Design review of a minibinder against the HTH-type transcriptional regulator YybR

Target sequence: MDLPTPPQQPGTSADCRPISQMLGRIGDKWTIMTITMLLDGPKRFNELRRAIGGISQQMLTRTLRALENDGLVSRRVYPTIPPQVEYSLTTLGKSLAEPLTQLTAWVLQNIAEVERNRSKAADSSVD

Starting binder sequence: GKKEREIVDFEFNGKKYQVLLKKKKIKKFEKILEAIIKLAESDPFKGFAEEIVEIIASPDGRKIVLNRIKRAKTPEEYLKAAMLKILVIALQ

Predicted structure:
Amino acid sequence: MDLPTPPQQPGTSADCRPISQMLGRIGDKWTIMTITMLLDGPKRFNELRRAIGGISQQMLTRTLRALENDGLVSRRVYPTIPPQVEYSLTTLGKSLAEPLTQLTAWVLQNIAEVERNRSKAADSSVD
Amino acid sequence: GKKEREIVDFEFNGKKYQVLLKKKKIKKFEKILEAIIKLAESDPFKGFAEEIVEIIASPDGRKIVLNRIKRAKTPEEYLKAAMLKILVIALQ
């Protein structure tokens, strides 16, 4: 059995795509809203759709599938009649609650400065 | 033993409030309150800062947020309600 050859150094990029994909996903409003609605317990699909106003059924399905694939959400089918399907945060998914709280606090603390900077930029671009 | 919650007194905009918190949540509450006070220093956000305080200090905060979610119609209203939910859950 041949030993694996390590990748060559110059010109070999470290794959940072999974990191950038996760950051982009967490920055997506539908993802944030779905995680937020699941923070206080499991919900069925239609409960989530109603709680996330403006989200289409296709978009919620896509969001939940991506979150399941990432291991942030789990889907459970209860053996009732008819079967009931619930979505919930995994332990990994729940661990996002604290970063989200910190980000929310940062926004509250800094949004006034951000808006002042936006007003300055808009004034400078006139004429 | 049994875990205890404490009543935390604070003042915001000249009005006194009490909030019931688990001991381990008090430092987190203080950081959130500092951010809200900073928000209130800007006139466009003063009303929103007062609203956040009323909700997080209320024993009915979860119910209030749930009702906001049910009534929301615009993306901005949904995002506001989600932010409020994050804060309320963080302090429960």

All structures and effects described here come from computational predictions assessed at the binding interface, and none was measured.

1. M83L ranked lower than the starting binder, which remained the parent sequence. M83, in binder helix 4, had packed against target T104 and L108, but the mutant could not be placed reliably on the target. Leucine is also hydrophobic, so the site may need methionine's longer, unbranched shape.

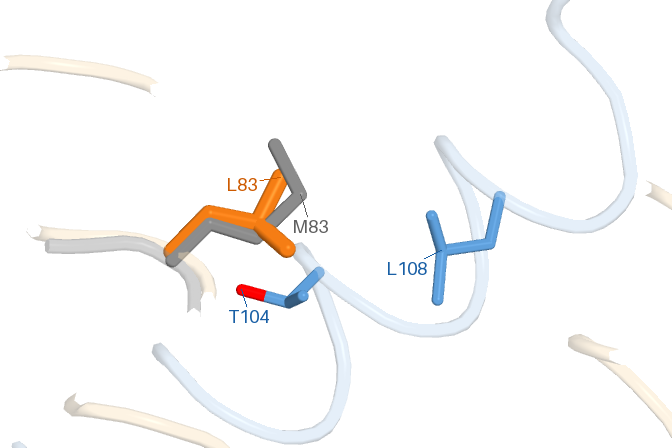
M83L is shown with target T104 and L108, with the old side chain gray, the new one orange and target residues blue. These views use one predicted model apiece and draw its polar contacts as dashes; the text follows the consensus of the predictions, so the two can differ.

2. R62H with K85S ranked far lower and was dropped. R62 in helix 3 and K85 in helix 4 had both formed salt bridges with target D40, and K85 also lay against target T36 and M37. No dependable complex was predicted, plausibly because both positive partners of D40 were removed together.

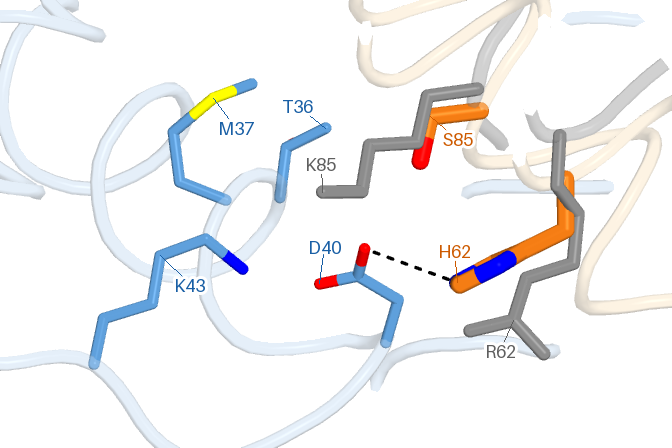
K85S and R62H are shown with target T36, M37, D40 and K43.

3. P44E with F45Y ranked higher, and this mutant became the parent sequence. Both edits lay in helix 2. Position 44 had no lasting target contact before or after, and Y45 rested on target I111 and A112 as phenylalanine had. The aromatic packing survived, but the contacts did not explain the gain.

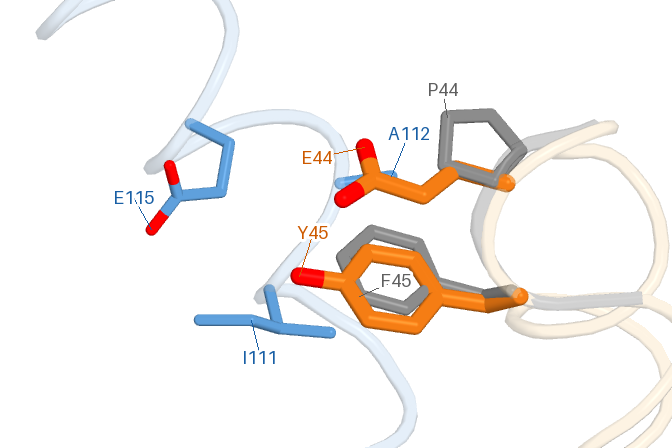
F45Y and P44E are shown with target I111, A112 and E115.

4. L39R with M83E ranked below the parent sequence and was discarded. Position 39, in helix 1, moved from target L108 to A105. E83 also left L108, touching target T101 and A105 and hydrogen bonding to T104. The binder shifted, gaining contacts through E44 and Y45 but losing A35's packing and the salt bridge from K28 to target E98. Two charges probably suited the greasy surface around L108 poorly.

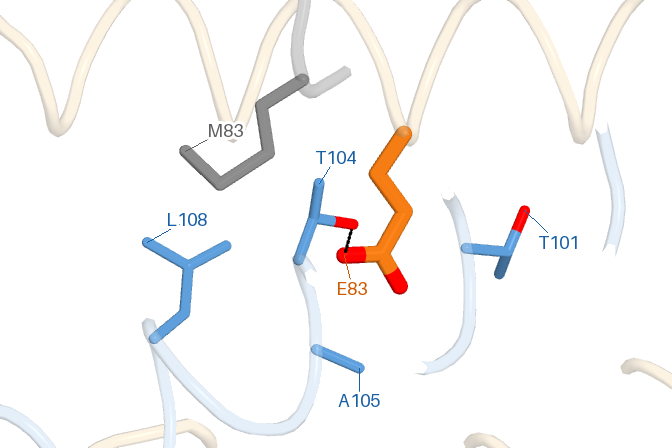
M83E is shown with target T101, T104, A105 and L108.

5. S42I with A82L ranked far lower and was not kept. S42, in a loop, had only grazed target A112, while A82 in helix 4 sat lightly against target M33, T36 and M37. The mutant had no convincing placement. Either larger side chain could have crowded the interface.

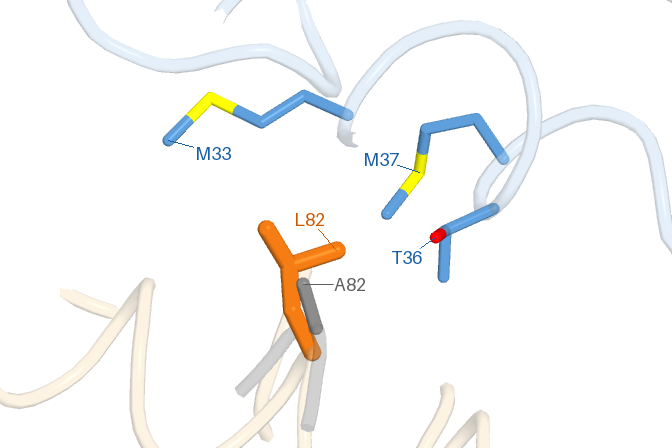
A82L is shown with target M33, T36 and M37.

6. K28R with L39I fell far below the parent sequence, which stood. In helix 1, K28 had paired with target E98 and L39 had packed on target L108. Although the edits preserved charge and hydrophobicity, the binding arrangement became uncertain. Shape presumably mattered at one or both sites.

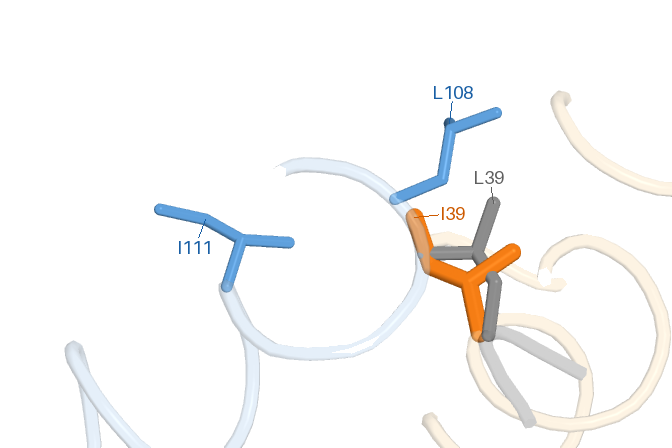
L39I is shown with target L108 and I111.

7. L66K ranked higher and was carried forward. Neither leucine nor lysine at this helix 3 position touched the target consistently, though binder I89 gained contact with target D40. The benefit may have been indirect, perhaps from placing a polar side chain where leucine had no target surface to cover.

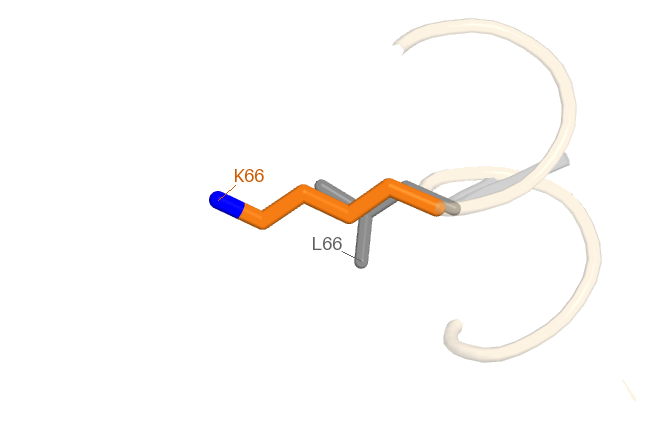
L66K is shown with no target residue near enough to be drawn.

8. I52Y with A90S ranked much lower, leaving the parent sequence unchanged. I52 in helix 2 had packed against target L108, and A90 in helix 4 against target T101. The mutant found no reliable position. A bulky ring at the first site or a hydroxyl at the second may have spoiled a close nonpolar fit.

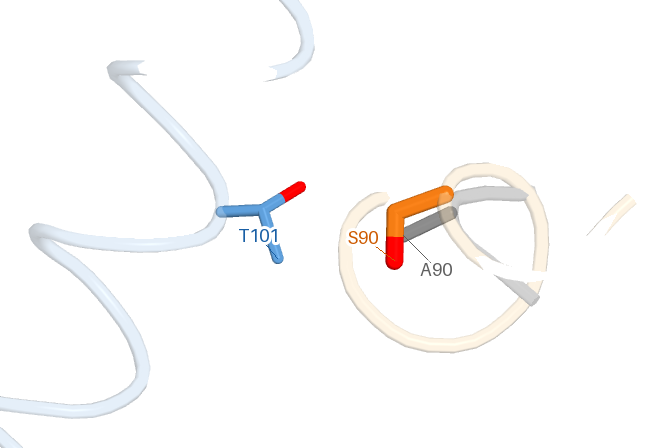
A90S is shown with target T101.

9. L39R with L79M also ranked far lower and was set aside. L39 had covered target L108, and L79 in helix 4 had lain against target K29. No trustworthy complex emerged. Arginine at 39 had now appeared in two lower-ranking mutants, which cast suspicion on it without isolating it.

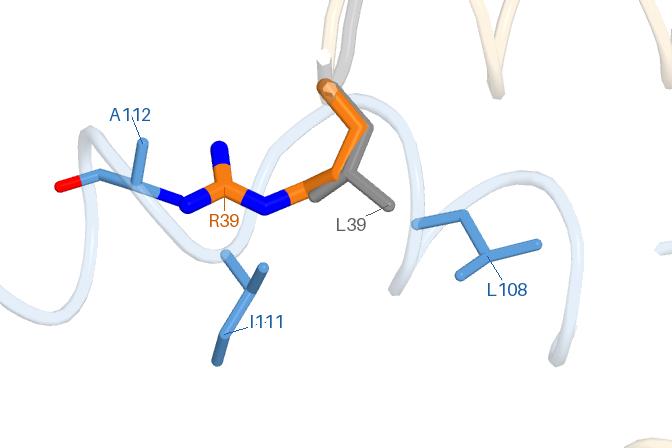
L39R is shown with target L108, I111 and A112.

10. N13L with P75D ranked above the parent sequence and replaced it. Loop position 13 stayed clear of the target. In helix 4, P75 had made no steady contact, whereas D75 formed a salt bridge with target K29. That charge pair was the likelier source of the gain, though neither edit was tested alone.

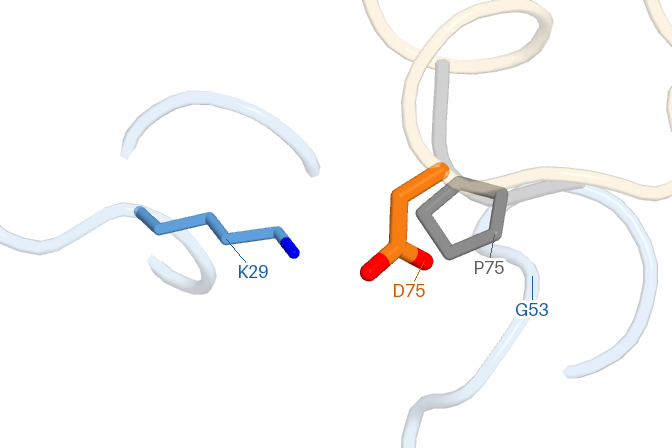
P75D is shown with target K29 and G53.

11. A82M ranked lower and was dropped. Alanine had packed on target M33, but methionine reached to T36 and M37 instead, while binder L79 picked up M33. The extra contacts did not help, suggesting that helix 4 sat better with a small residue here.

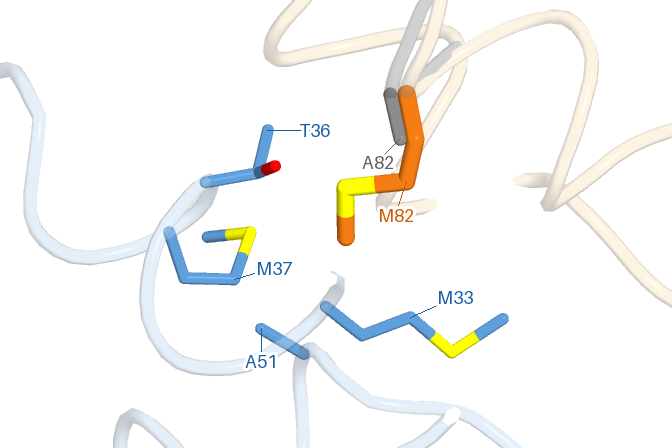
A82M is shown with target M33, T36, M37 and A51.

12. I36G with I86L ranked far below the parent sequence and was discarded. In helix 1, I36 had brushed target L108, and glycine lost that contact. I86 in helix 4 had spanned target T36, L100 and T101, whereas leucine kept only L100. The salt bridge from D75 to target K29 also disappeared, as did packing of A82 on target M33 and K85 on target M37. Leucine's different branching may have unseated helix 4, or glycine may have loosened the fold.

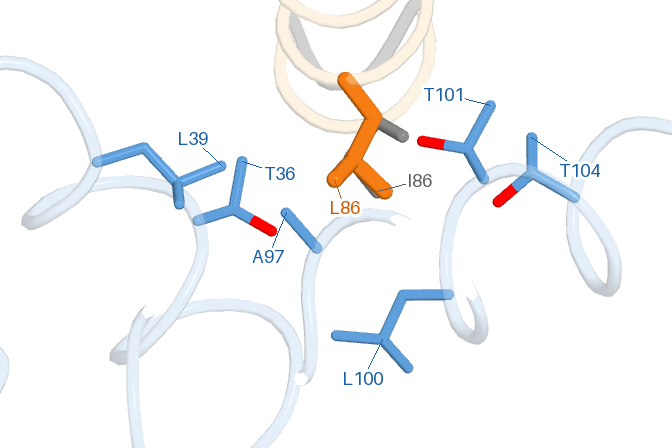
I86L is shown with target T36, L39, A97, L100, T101 and T104.

13. Y45Q with I89V ranked much lower and was not retained. Glutamine gave up the ring's packing on target I111 and A112. In helix 4, the shorter V89 still touched target L39 but no longer reached D40. Both edits removed nonpolar surface, which probably accounted for the drop.

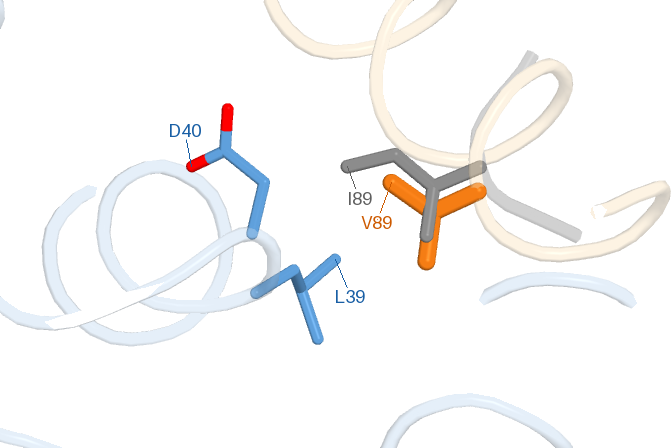
I89V is shown with target L39 and D40.

14. L39K alone ranked far lower, so the parent sequence stayed. With lysine replacing the leucine that packed on target L108, the binder had no credible placement. This was the clearest evidence that position 39 needed a nonpolar side chain, probably because burying a charge against leucine is costly.

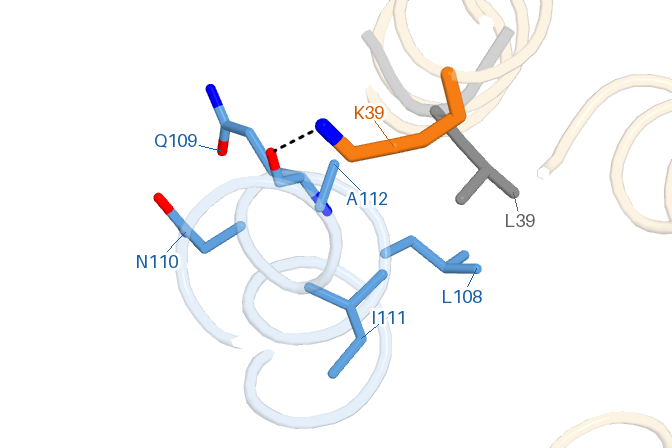
L39K is shown with target L108, Q109, N110, I111 and A112.

15. M83S with K85V ranked far lower and was dropped. S83 lost target L108 and scarcely reached T104. V85 kept target T36 but lost M37 and the salt bridge to D40. Binder Y78 gained target M33, while A82 lost it and Y45 lost target A112. Relief of K85's likely repulsion from target K43 apparently could not offset shortening both side chains.

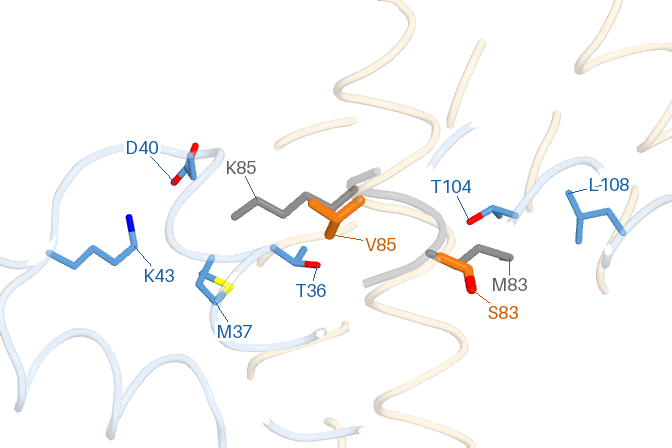
K85V and M83S are shown with target T36, M37, D40, K43, T104 and L108.

16. Y45W with L79I ranked higher and became the parent sequence. Tryptophan kept the packing on target I111 and A112 and added both packing and a hydrogen bond with E115. Position 79 merely traded a glancing contact with target M33 for one with K29. The larger ring seemed the likelier contributor, although the edits were not separated.

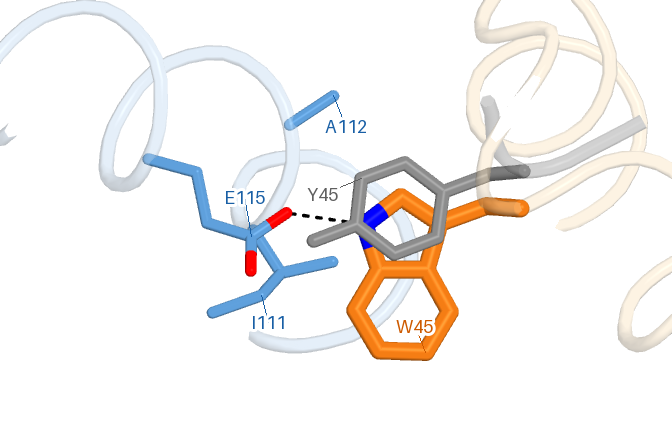
Y45W is shown with target I111, A112 and E115.

17. A57T with A82M ranked lower and was not kept. Position 57, in helix 2, made no steady target contact either way. M82 touched target M33, T36 and M37, but binder K85 lost its packing on target D40. As in mutant 11, added bulk at 82 may have disturbed its neighbours.

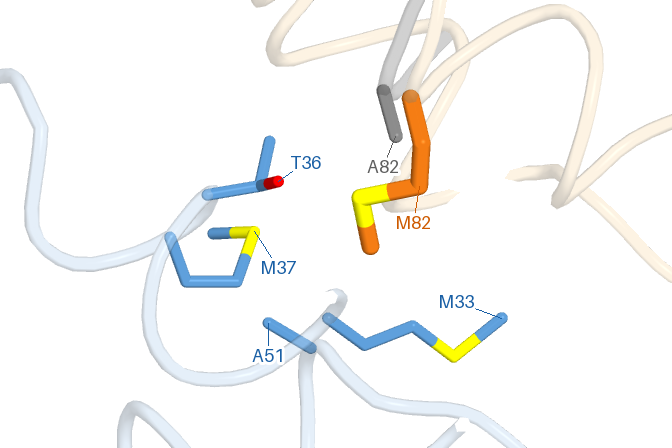
A82M is shown with target M33, T36, M37 and A51.

18. W45Y with Y78Q ranked below the parent sequence, which was retained. Tyrosine at 45 kept tryptophan's contacts, including the hydrogen bond to target E115, so that bond was not unique to tryptophan. In helix 4, Q78 hydrogen bonded to the backbone of target G53 but lost Y78's packing on target A51. Reduced aromatic surface at either site could explain the decline.

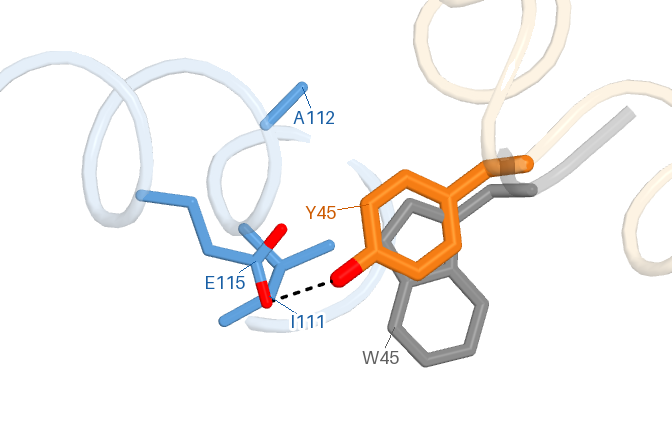
W45Y is shown with target I111, A112 and E115.

Mutant 16 was the best design overall. It ranked far higher than the start, had a confidently predicted interface, and carried N13L, P44E, F45W, L66K, P75D and L79I.

Final binder sequence: GKKEREIVDFEFLGKKYQVLLKKKKIKKFEKILEAIIKLAESDEWKGFAEEIVEIIASPDGRKIVKNRIKRAKTDEEYIKAAMLKILVIALQ

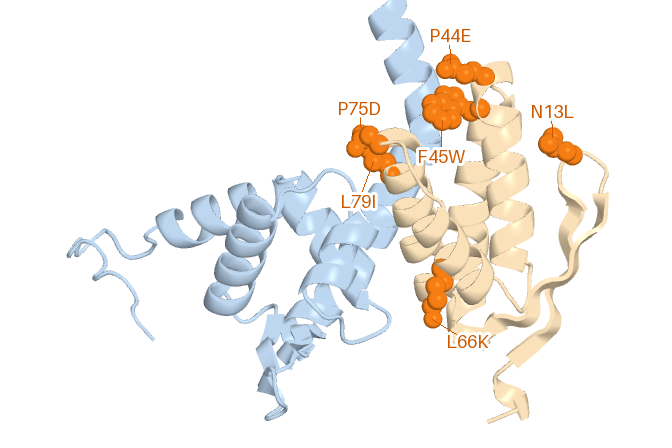
The whole final complex is shown with the target pale blue, the binder pale orange and side chains that differ from the start as orange spheres.

The predictions favored a nonpolar centre, with binder L39, I52 and M83 around target L108, I86 across target T36, L100 and T101, and I89 against target L39. Single edits supported leucine at 39, methionine at 83 and a small residue at 82, while the other preferences rested on paired edits. Aromatic rings were favored at 45, beside target I111, A112 and E115, and at 78, beside target A51 and G53. Around this centre, the best model paired binder K28 with target E98, D75 with target K29, and K85 with target D40.

The predictions argued against charges facing target L108, bulk at binder position 82 and shortened side chains at 83, 85 or 89. Even conservative swaps in the packed centre fared poorly, and extra contacts alone did not ensure a higher rank.